Client: Which surface does this minibinder cover on its target, a DUF1810 domain-containing protein from Flavobacterium?

Target sequence: MHSNIALEKYLQAQENTYLQALSEIKAGKKQSHWIWFIFPTIASRFAPTEYNIKYALQSKQEAIDYLNHPILGQRLIEVTTELFKSPTTNIQDIFPKPDIKKIKACMTLFYKIAPEIDMFQKVIIKYFLAEFDQTTMQLVDNL

Starting binder: SPLSPEDREAARQLRELIDAGQLDRAAELLRRMAPEYAGMAAALARKYKGDPERLVRIFRVMRQ

A model of the two together, with the target as the first chain:
Amino acid sequence: MHSNIALEKYLQAQENTYLQALSEIKAGKKQSHWIWFIFPTIASRFAPTEYNIKYALQSKQEAIDYLNHPILGQRLIEVTTELFKSPTTNIQDIFPKPDIKKIKACMTLFYKIAPEIDMFQKVIIKYFLAEFDQTTMQLVDNL
Amino acid sequence: SPLSPEDREAARQLRELIDAGQLDRAAELLRRMAPEYAGMAAALARKYKGDPERLVRIFRVMRQ
Repeated sequence: MHSNIALEKYLQAQENTYLQALSEIKAGKKQSHWIWFIFPTIASRFAPTEYNIKYALQSKQEAIDYLNHPILGQRLIEVTTELFKSPTTNIQDIFPKPDIKKIKACMTLFYKIAPEIDMFQKVIIKYFLAEFDQTTMQLVDNL
Repeated sequence: SPLSPEDREAARQLRELIDAGQLDRAAELLRRMAPEYAGMAAALARKYKGDPERLVRIFRVMRQ
């Protein structure tokens, strides 16, 4: 298996922030800045700002590599599971509106590459009435 | 993949209730399928009333 140097930025960003992000989601309210590297999205989905560019997954294969990573993939599943378990059904209780779009895009991306993992679909059903992010679907097919 | 016989019967019942204009009873059927997710049944029934098989597939996922 080839080392994936492109994923090191996620490990570095998460080193001191993952437990805080997990705790905030468990408490039902995001209160610090971690959306880009805890819930990554496909390249070109959002405006080309510094963090959107830095933490974008560049291809379907890079998203597969992220999910298969022994640390990053397990963290994504864990934090997605805690998001699903929240007592609210209103995602606006947890995230500000710009972050909500990133949640929808991230869950759509990982559902697209790993539909056998129900948790991504469950978040889309619970918070987005089973409406996936069609822009992400198209980008994954074209990259 | 094809629905199980149980899920196909649920889709038939949903279609019958929706065609009769009984969306509240369709939502009740969905709530019985997955009681732990009852809070979204009415919204999902309203959104997907044209596709009862999709409603059953959605609620099958939520039961897991």

Consultant: It covers a helical stretch of the target bearing Q121, K122, I125 and K126, the following loop with L129, A130 and E131, and nearby F84. Binder helix 3 lies against that loop, while helix 4 rests on I125 and its neighbours. All structures and shifts in binding here come from computation, not measurement. Each variant is built on, and compared with, the best design so far, the incumbent.

Client: Is Q64K, at the binder's C-terminus, a neutral replacement as far as binding goes?

Consultant: Yes, it is predicted to be neutral. Both glutamine and lysine hydrogen-bond to target K122 through their backbone, which needs no particular side chain. Q64 stays.

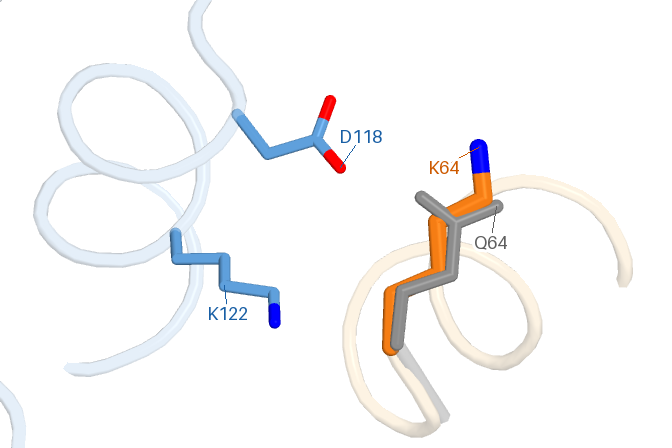
Q64K near target D118 and K122, with the old side chain gray, the new one orange and target residues blue. Dashes in these pictures mark polar contacts in a single prediction; the text counts only contacts that most of the models share.

Client: With I58G, in helix 4, does the binder become less sticky toward the target?

Consultant: Yes, far less sticky in the prediction. I58 rests against target I125 and A130, and with glycine the binder has no reliable placement. Losing the side chain probably leaves a hydrophobic gap, and glycine may also loosen the helix.

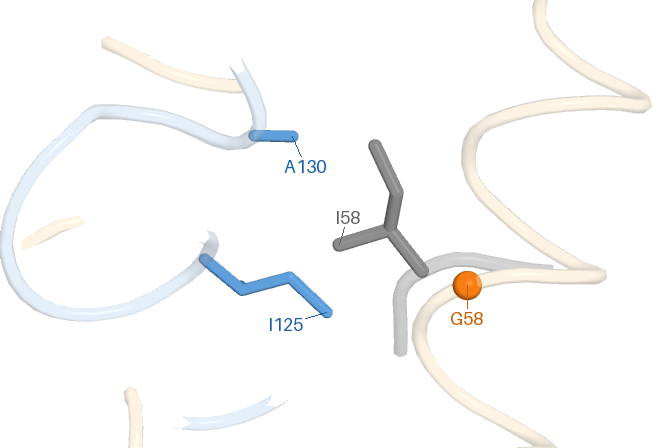
I58G laid onto the earlier design's pose, with target I125 and A130.

Client: Is it true that K47L, in helix 3, would leave binding unaffected?

Consultant: Yes, predicted binding is essentially unaffected. K47 touches target L129 and forms a salt bridge with E131. Leucine keeps only the L129 contact, while binder M40 gains contact with target I125, and binder M62 with target K122. The salt bridge seems dispensable, or those gains offset it. The incumbent keeps K47.

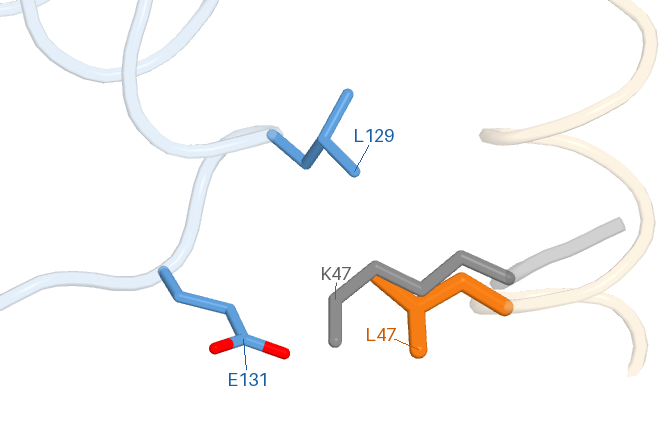
K47L with target L129 and E131.

Client: Is K47E, at the same position, a neutral change?

Consultant: No, it is predicted to be highly detrimental, and no dependable complex emerges. Since leucine is tolerated, losing the salt bridge is unlikely to be the whole cause. Glutamate probably repels target E131.

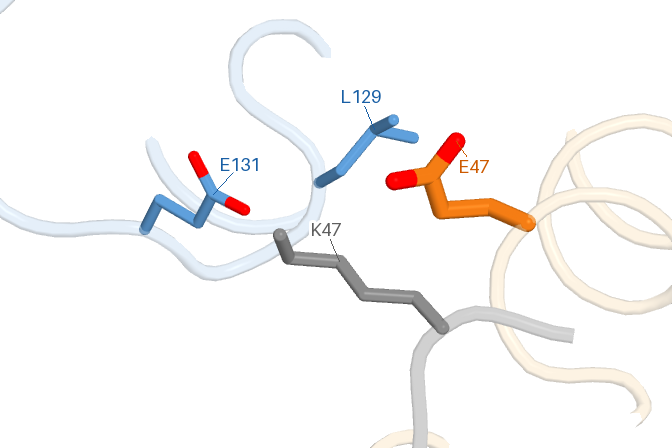
K47E with target L129 and E131.

Client: Does R54N, in helix 4, make the binder less sticky?

Consultant: No, it is modelled as about equally sticky. R54 only grazes target A130, and asparagine makes no lasting contact, so there appears to be little to lose. R54 stays.

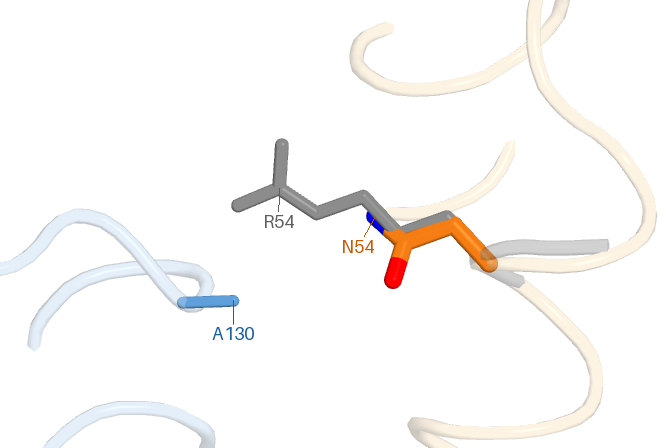
R54N with target A130.

Client: Would A43F, Y48F and I58L together leave binding unaffected?

Consultant: No, predicted binding drops sharply, and the binder's placement becomes uncertain. In helix 3, A43 sits against target L129, and Y48 hydrogen-bonds to the backbone of L129 and A130. Binder I58 meets target I125 and A130. A ring at 43 may crowd the loop, and phenylalanine at 48 lacks tyrosine's hydroxyl, but the effects cannot be separated.

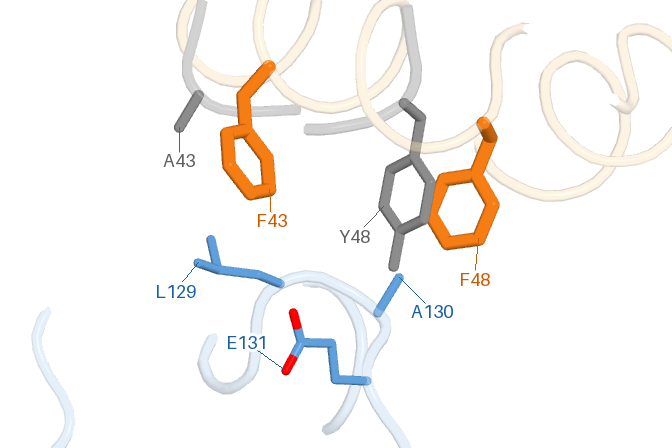
Y48F and A43F with target L129, A130 and E131.

Client: Is R54K neutral for binding?

Consultant: Yes, neutral by the prediction. Lysine keeps the positive charge but loses the faint touch on target A130. As asparagine fares similarly, this charge seems to matter little. The incumbent stands.

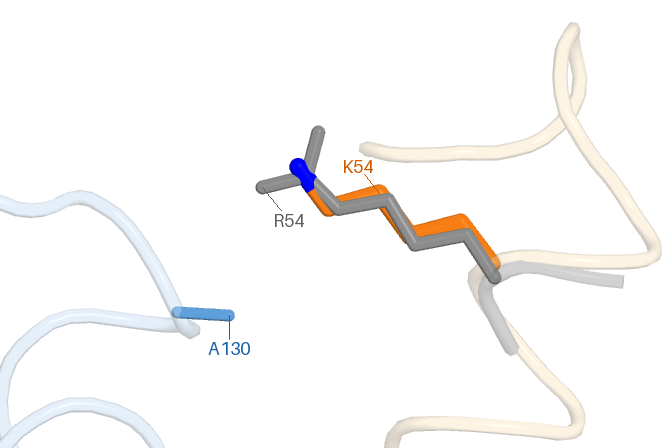
R54K with target A130.

Client: With M40I, I58L and Q64F, does the binder become less sticky?

Consultant: No, it is predicted to become stickier. In the loop before helix 3, M40 touches target K126, whereas the branched isoleucine also reaches T89 and I125. Binder L58 retains the contacts with target I125 and A130. F64 merely brushes target K122, where Q64 has a backbone hydrogen bond. The broader fit at 40 is a plausible contributor, though this variant alone cannot assign credit. All three replacements enter the new incumbent.

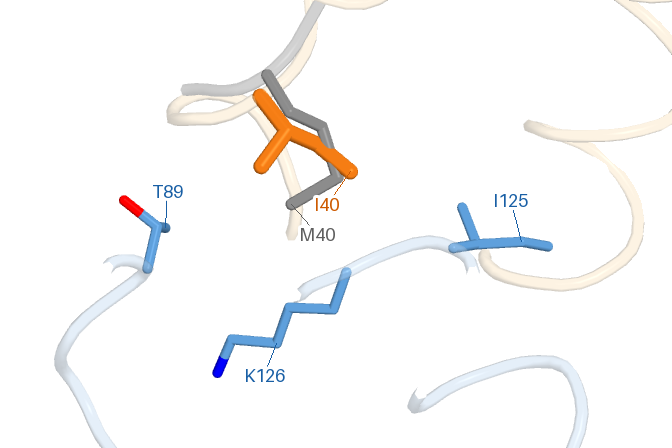
M40I with target T89, I125 and K126.

Client: Is it true that A43W, K47W and F64W would leave binding unaffected?

Consultant: No, binding is expected to fall steeply, with no trustworthy bound arrangement. Binder A43 and K47 both touch target L129, and K47 pairs with E131, so tryptophans may be too bulky there. F64 has only a glancing contact with target K122, but its replacement could contribute too.

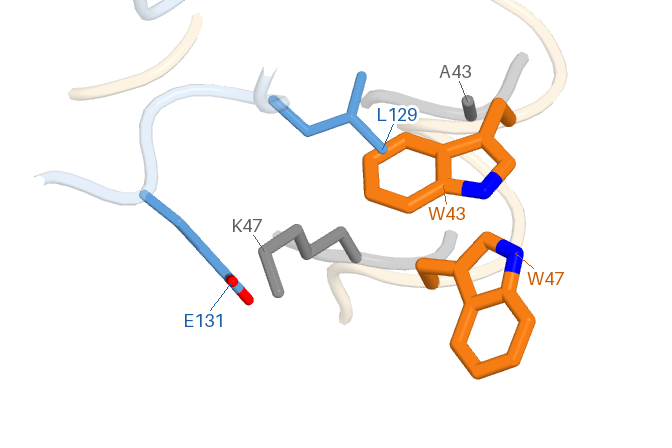
A43W and K47W laid onto the earlier design's pose, with target L129 and E131.

Client: Is the combination of Y37K, L58R and V61E neutral?

Consultant: No, it is computed to be severely detrimental, leaving no convincing complex. Binder loop residue Y37 lies against target F84, while L58 and V61 in helix 4 cover target I125, along with A130 and Q121 respectively. Burying charges on this largely nonpolar patch probably costs too much lost hydration, though no single replacement can be blamed.

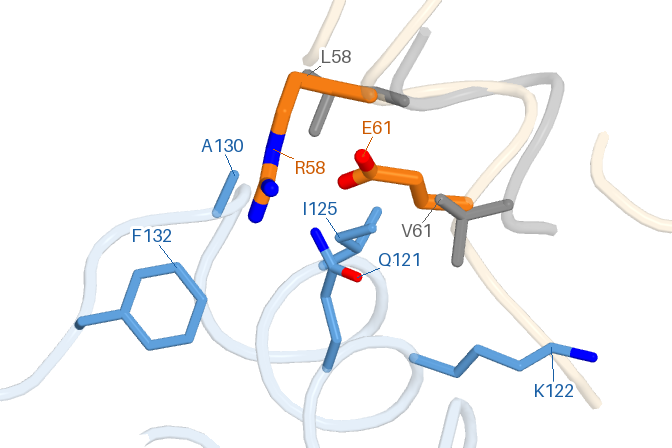
L58R and V61E laid onto the earlier design's pose, with target Q121, K122, I125, A130 and F132.

Client: Does Y48H make the binder less sticky?

Consultant: Yes, less sticky in the model. Histidine preserves the hydrogen bond to the backbone of target L129 but loses tyrosine's contact with A130. That suggests the larger ring's fit matters in addition to the bond. Y48 stays.

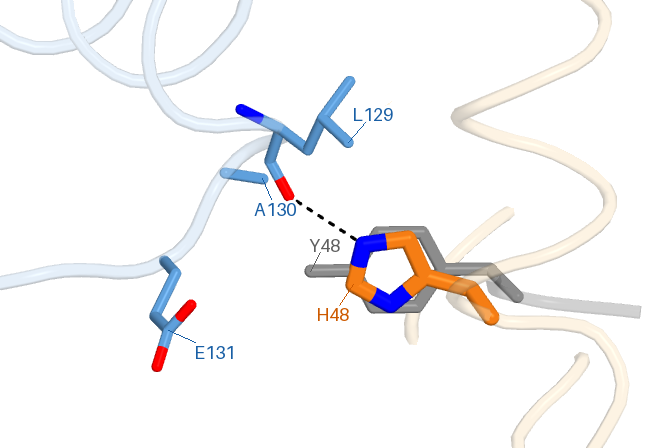
Y48H with target L129, A130 and E131.

Client: Would M62H, in helix 4, leave binding unaffected?

Consultant: Yes, computed binding is about the same. M62 lies against target F84, I125 and K126, while histidine touches I125 and Q121 and hydrogen-bonds to the latter. Binder E36 gains a salt bridge with target K122, but binder V61 loses its contacts with Q121 and I125. Polar gains seem to balance lost packing, and M62 stays.

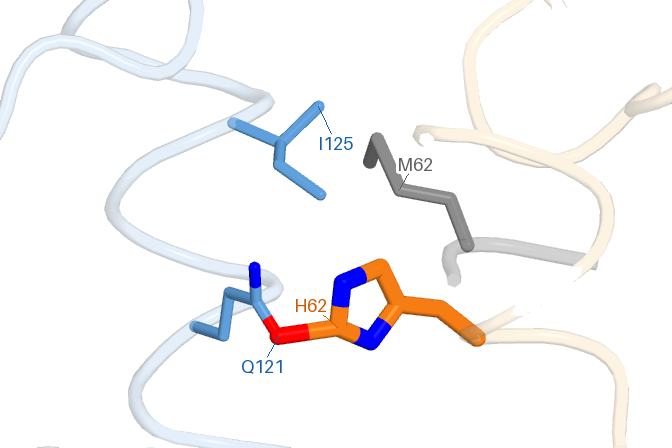
M62H with target Q121 and I125, the old binder laid onto the new pose.

Client: Is A11E, in helix 1, a neutral change?

Consultant: No, it is predicted to be beneficial, and E11 joins the incumbent. Neither alanine nor glutamate makes a persistent contact with the target, so the contacts do not explain the gain.

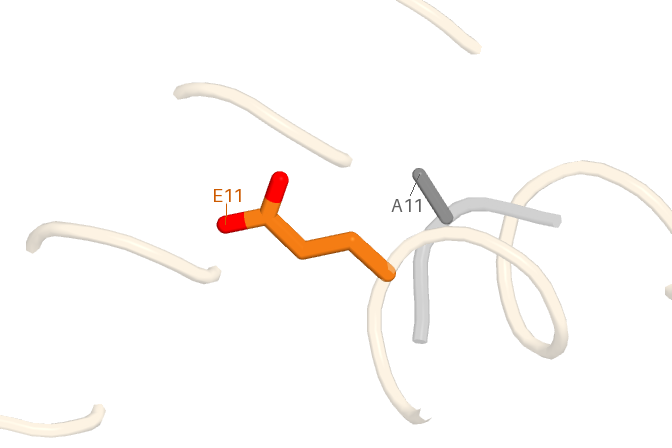
A11E, the old binder laid onto the new pose, with no target residue close enough to draw.

Client: With F64R, does the binder become less sticky?

Consultant: No, it is predicted to become much stickier. In the current incumbent, F64 has a backbone hydrogen bond to target K122. Arginine keeps it and also lies against target D118, forming a salt bridge. Since lysine here brings no gain in the starting design, arginine's reach and forked charged group may matter more than charge alone. R64 is carried forward.

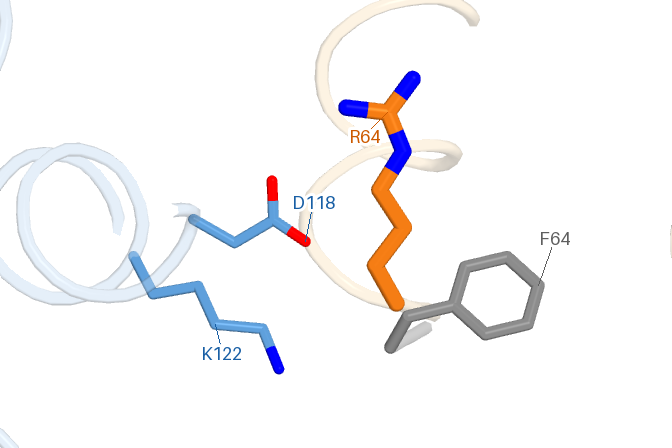
F64R with target D118 and K122.

Client: Is it true that A43K, L58I and M62I would leave binding unaffected?

Consultant: No, modelled binding drops a long way. Yet each position keeps its target partners: L129 for 43, I125 and A130 for 58, and I125 for 62. Binder R54 even gains a hydrogen bond to the backbone of A130. The contacts do not account for the loss, and no replacement is isolated.

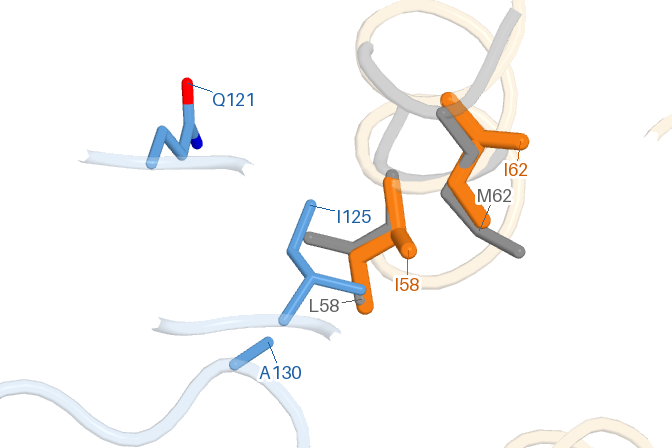
L58I and M62I with target Q121, I125 and A130.

Client: Are I40V, L44A and M62W neutral together?

Consultant: No, they are predicted to be very detrimental, and the binder finds no settled position. I40 touches target T89, K126 and L129 in the incumbent, L44 in helix 3 also meets L129, and M62 meets I125. Shrinking the first two may uncover L129, while tryptophan may crowd I125. Any of these could contribute.

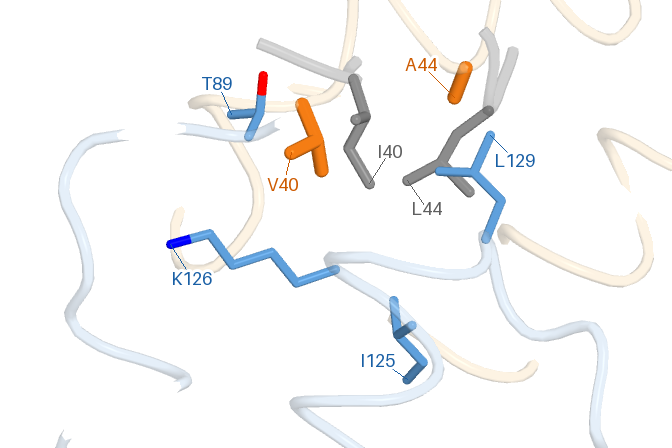
I40V and L44A with target T89, I125, K126 and L129.

Client: Does I40M, restoring the original residue, make the binder less sticky?

Consultant: Yes, less sticky by the prediction. Methionine retains contact with target L129 but loses T89 and K126. This isolates position 40 and supports a role for isoleucine in the earlier combined gain, perhaps because its stiffer, branched shape fits better. I40 stays.

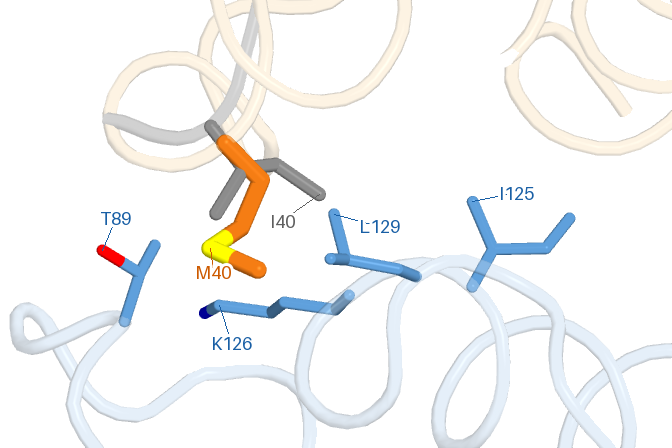
I40M with target T89, I125, K126 and L129.

Client: Would Y37W, I40F and M62F leave binding unaffected?

Consultant: No, expected binding falls greatly. Y37 contacts target F84, I125 and K126, whereas tryptophan only skims I125. F40 keeps target K126 but loses T89 and L129, and binder R64 loses its backbone bond to K122. There are gains: F62 adds target F84 and K122, binder V61 reaches K122, and binder R54 bonds to the A130 backbone. The larger rings seem collectively to disturb the fit despite these additions.

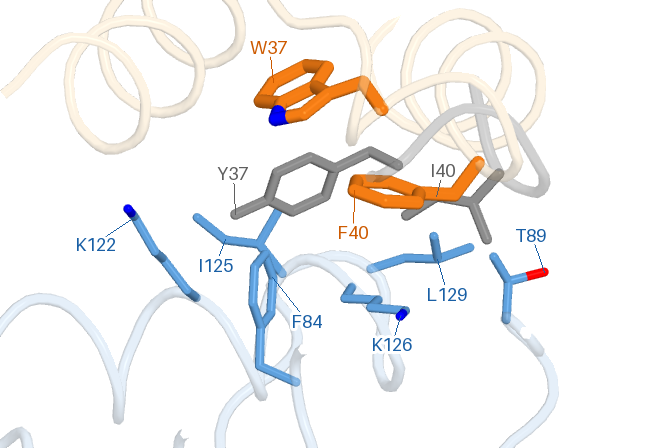
I40F and Y37W with target F84, T89, K122, I125, K126 and L129.

Client: Is L44S neutral as far as binding goes?

Consultant: No, it is predicted to be strongly detrimental. Leucine sits against target L129, which the small, polar serine hardly reaches. Binder Y37 also loses target K126, although I40 gains target I125 and M62 gains F84 and K122. Hydrophobic cover for L129 appears hard to compensate for elsewhere. L44 stays.

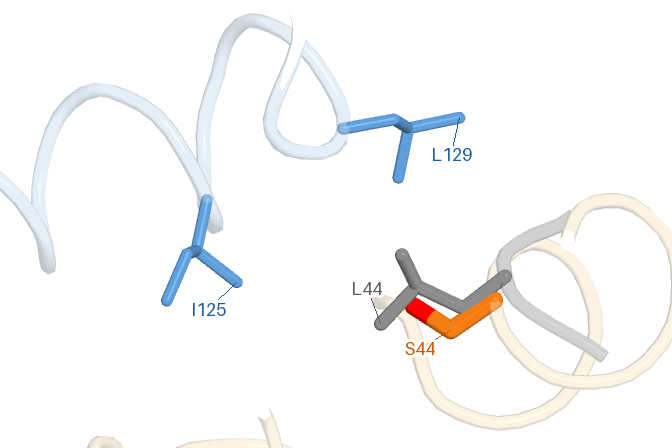
L44S with target I125 and L129.

Client: Which design comes out best overall?

Consultant: The incumbent carrying A11E, M40I, I58L and Q64R, which is predicted to bind far better than the start and has a confidently modelled interface.

Its sequence: SPLSPEDREAERQLRELIDAGQLDRAAELLRRMAPEYAGIAAALARKYKGDPERLVRLFRVMRR

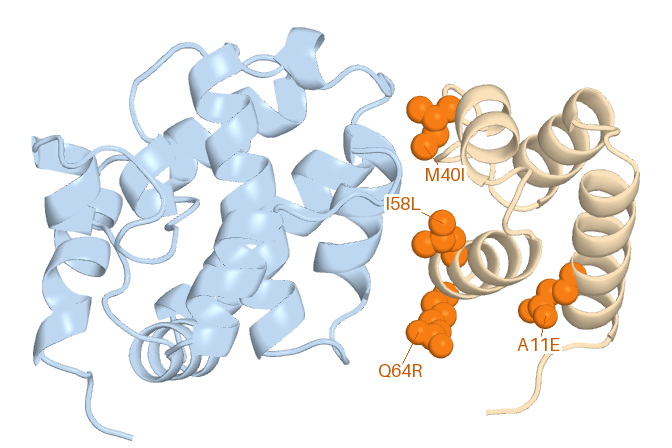
The whole final complex, with the target pale blue, the binder pale orange and side chains that differ from the start as orange spheres.

Client: What does this target want from a binder?

Consultant: The predictions favor close-fitting hydrophobic cover over target I125, L129 and A130. On the binder, that means leucine at 44, leucine or isoleucine at 58, and isoleucine rather than methionine at 40, where it also reaches target T89 and K126. Tyrosine at 48 suits the target loop by combining packing with a hydrogen bond to its backbone. Binder Y37, A43, V61 and M62 complete the patch, though evidence for the first three comes only from combined replacements, and 62 also accepts histidine.

At the edge, they favor arginine at binder position 64, paired with target D118. Glutamate at 11 is favored too, for no reason visible in the contacts. Binder position 47 takes lysine or leucine, and 54 tolerates arginine, lysine or asparagine.

They disfavor glycine at 58, serine at 44, histidine at 48 and glutamate at 47, opposite target E131. With less certainty about the individual culprits, they also disfavor combinations that enlarge A43, put charges into the hydrophobic patch or load it with bulky rings.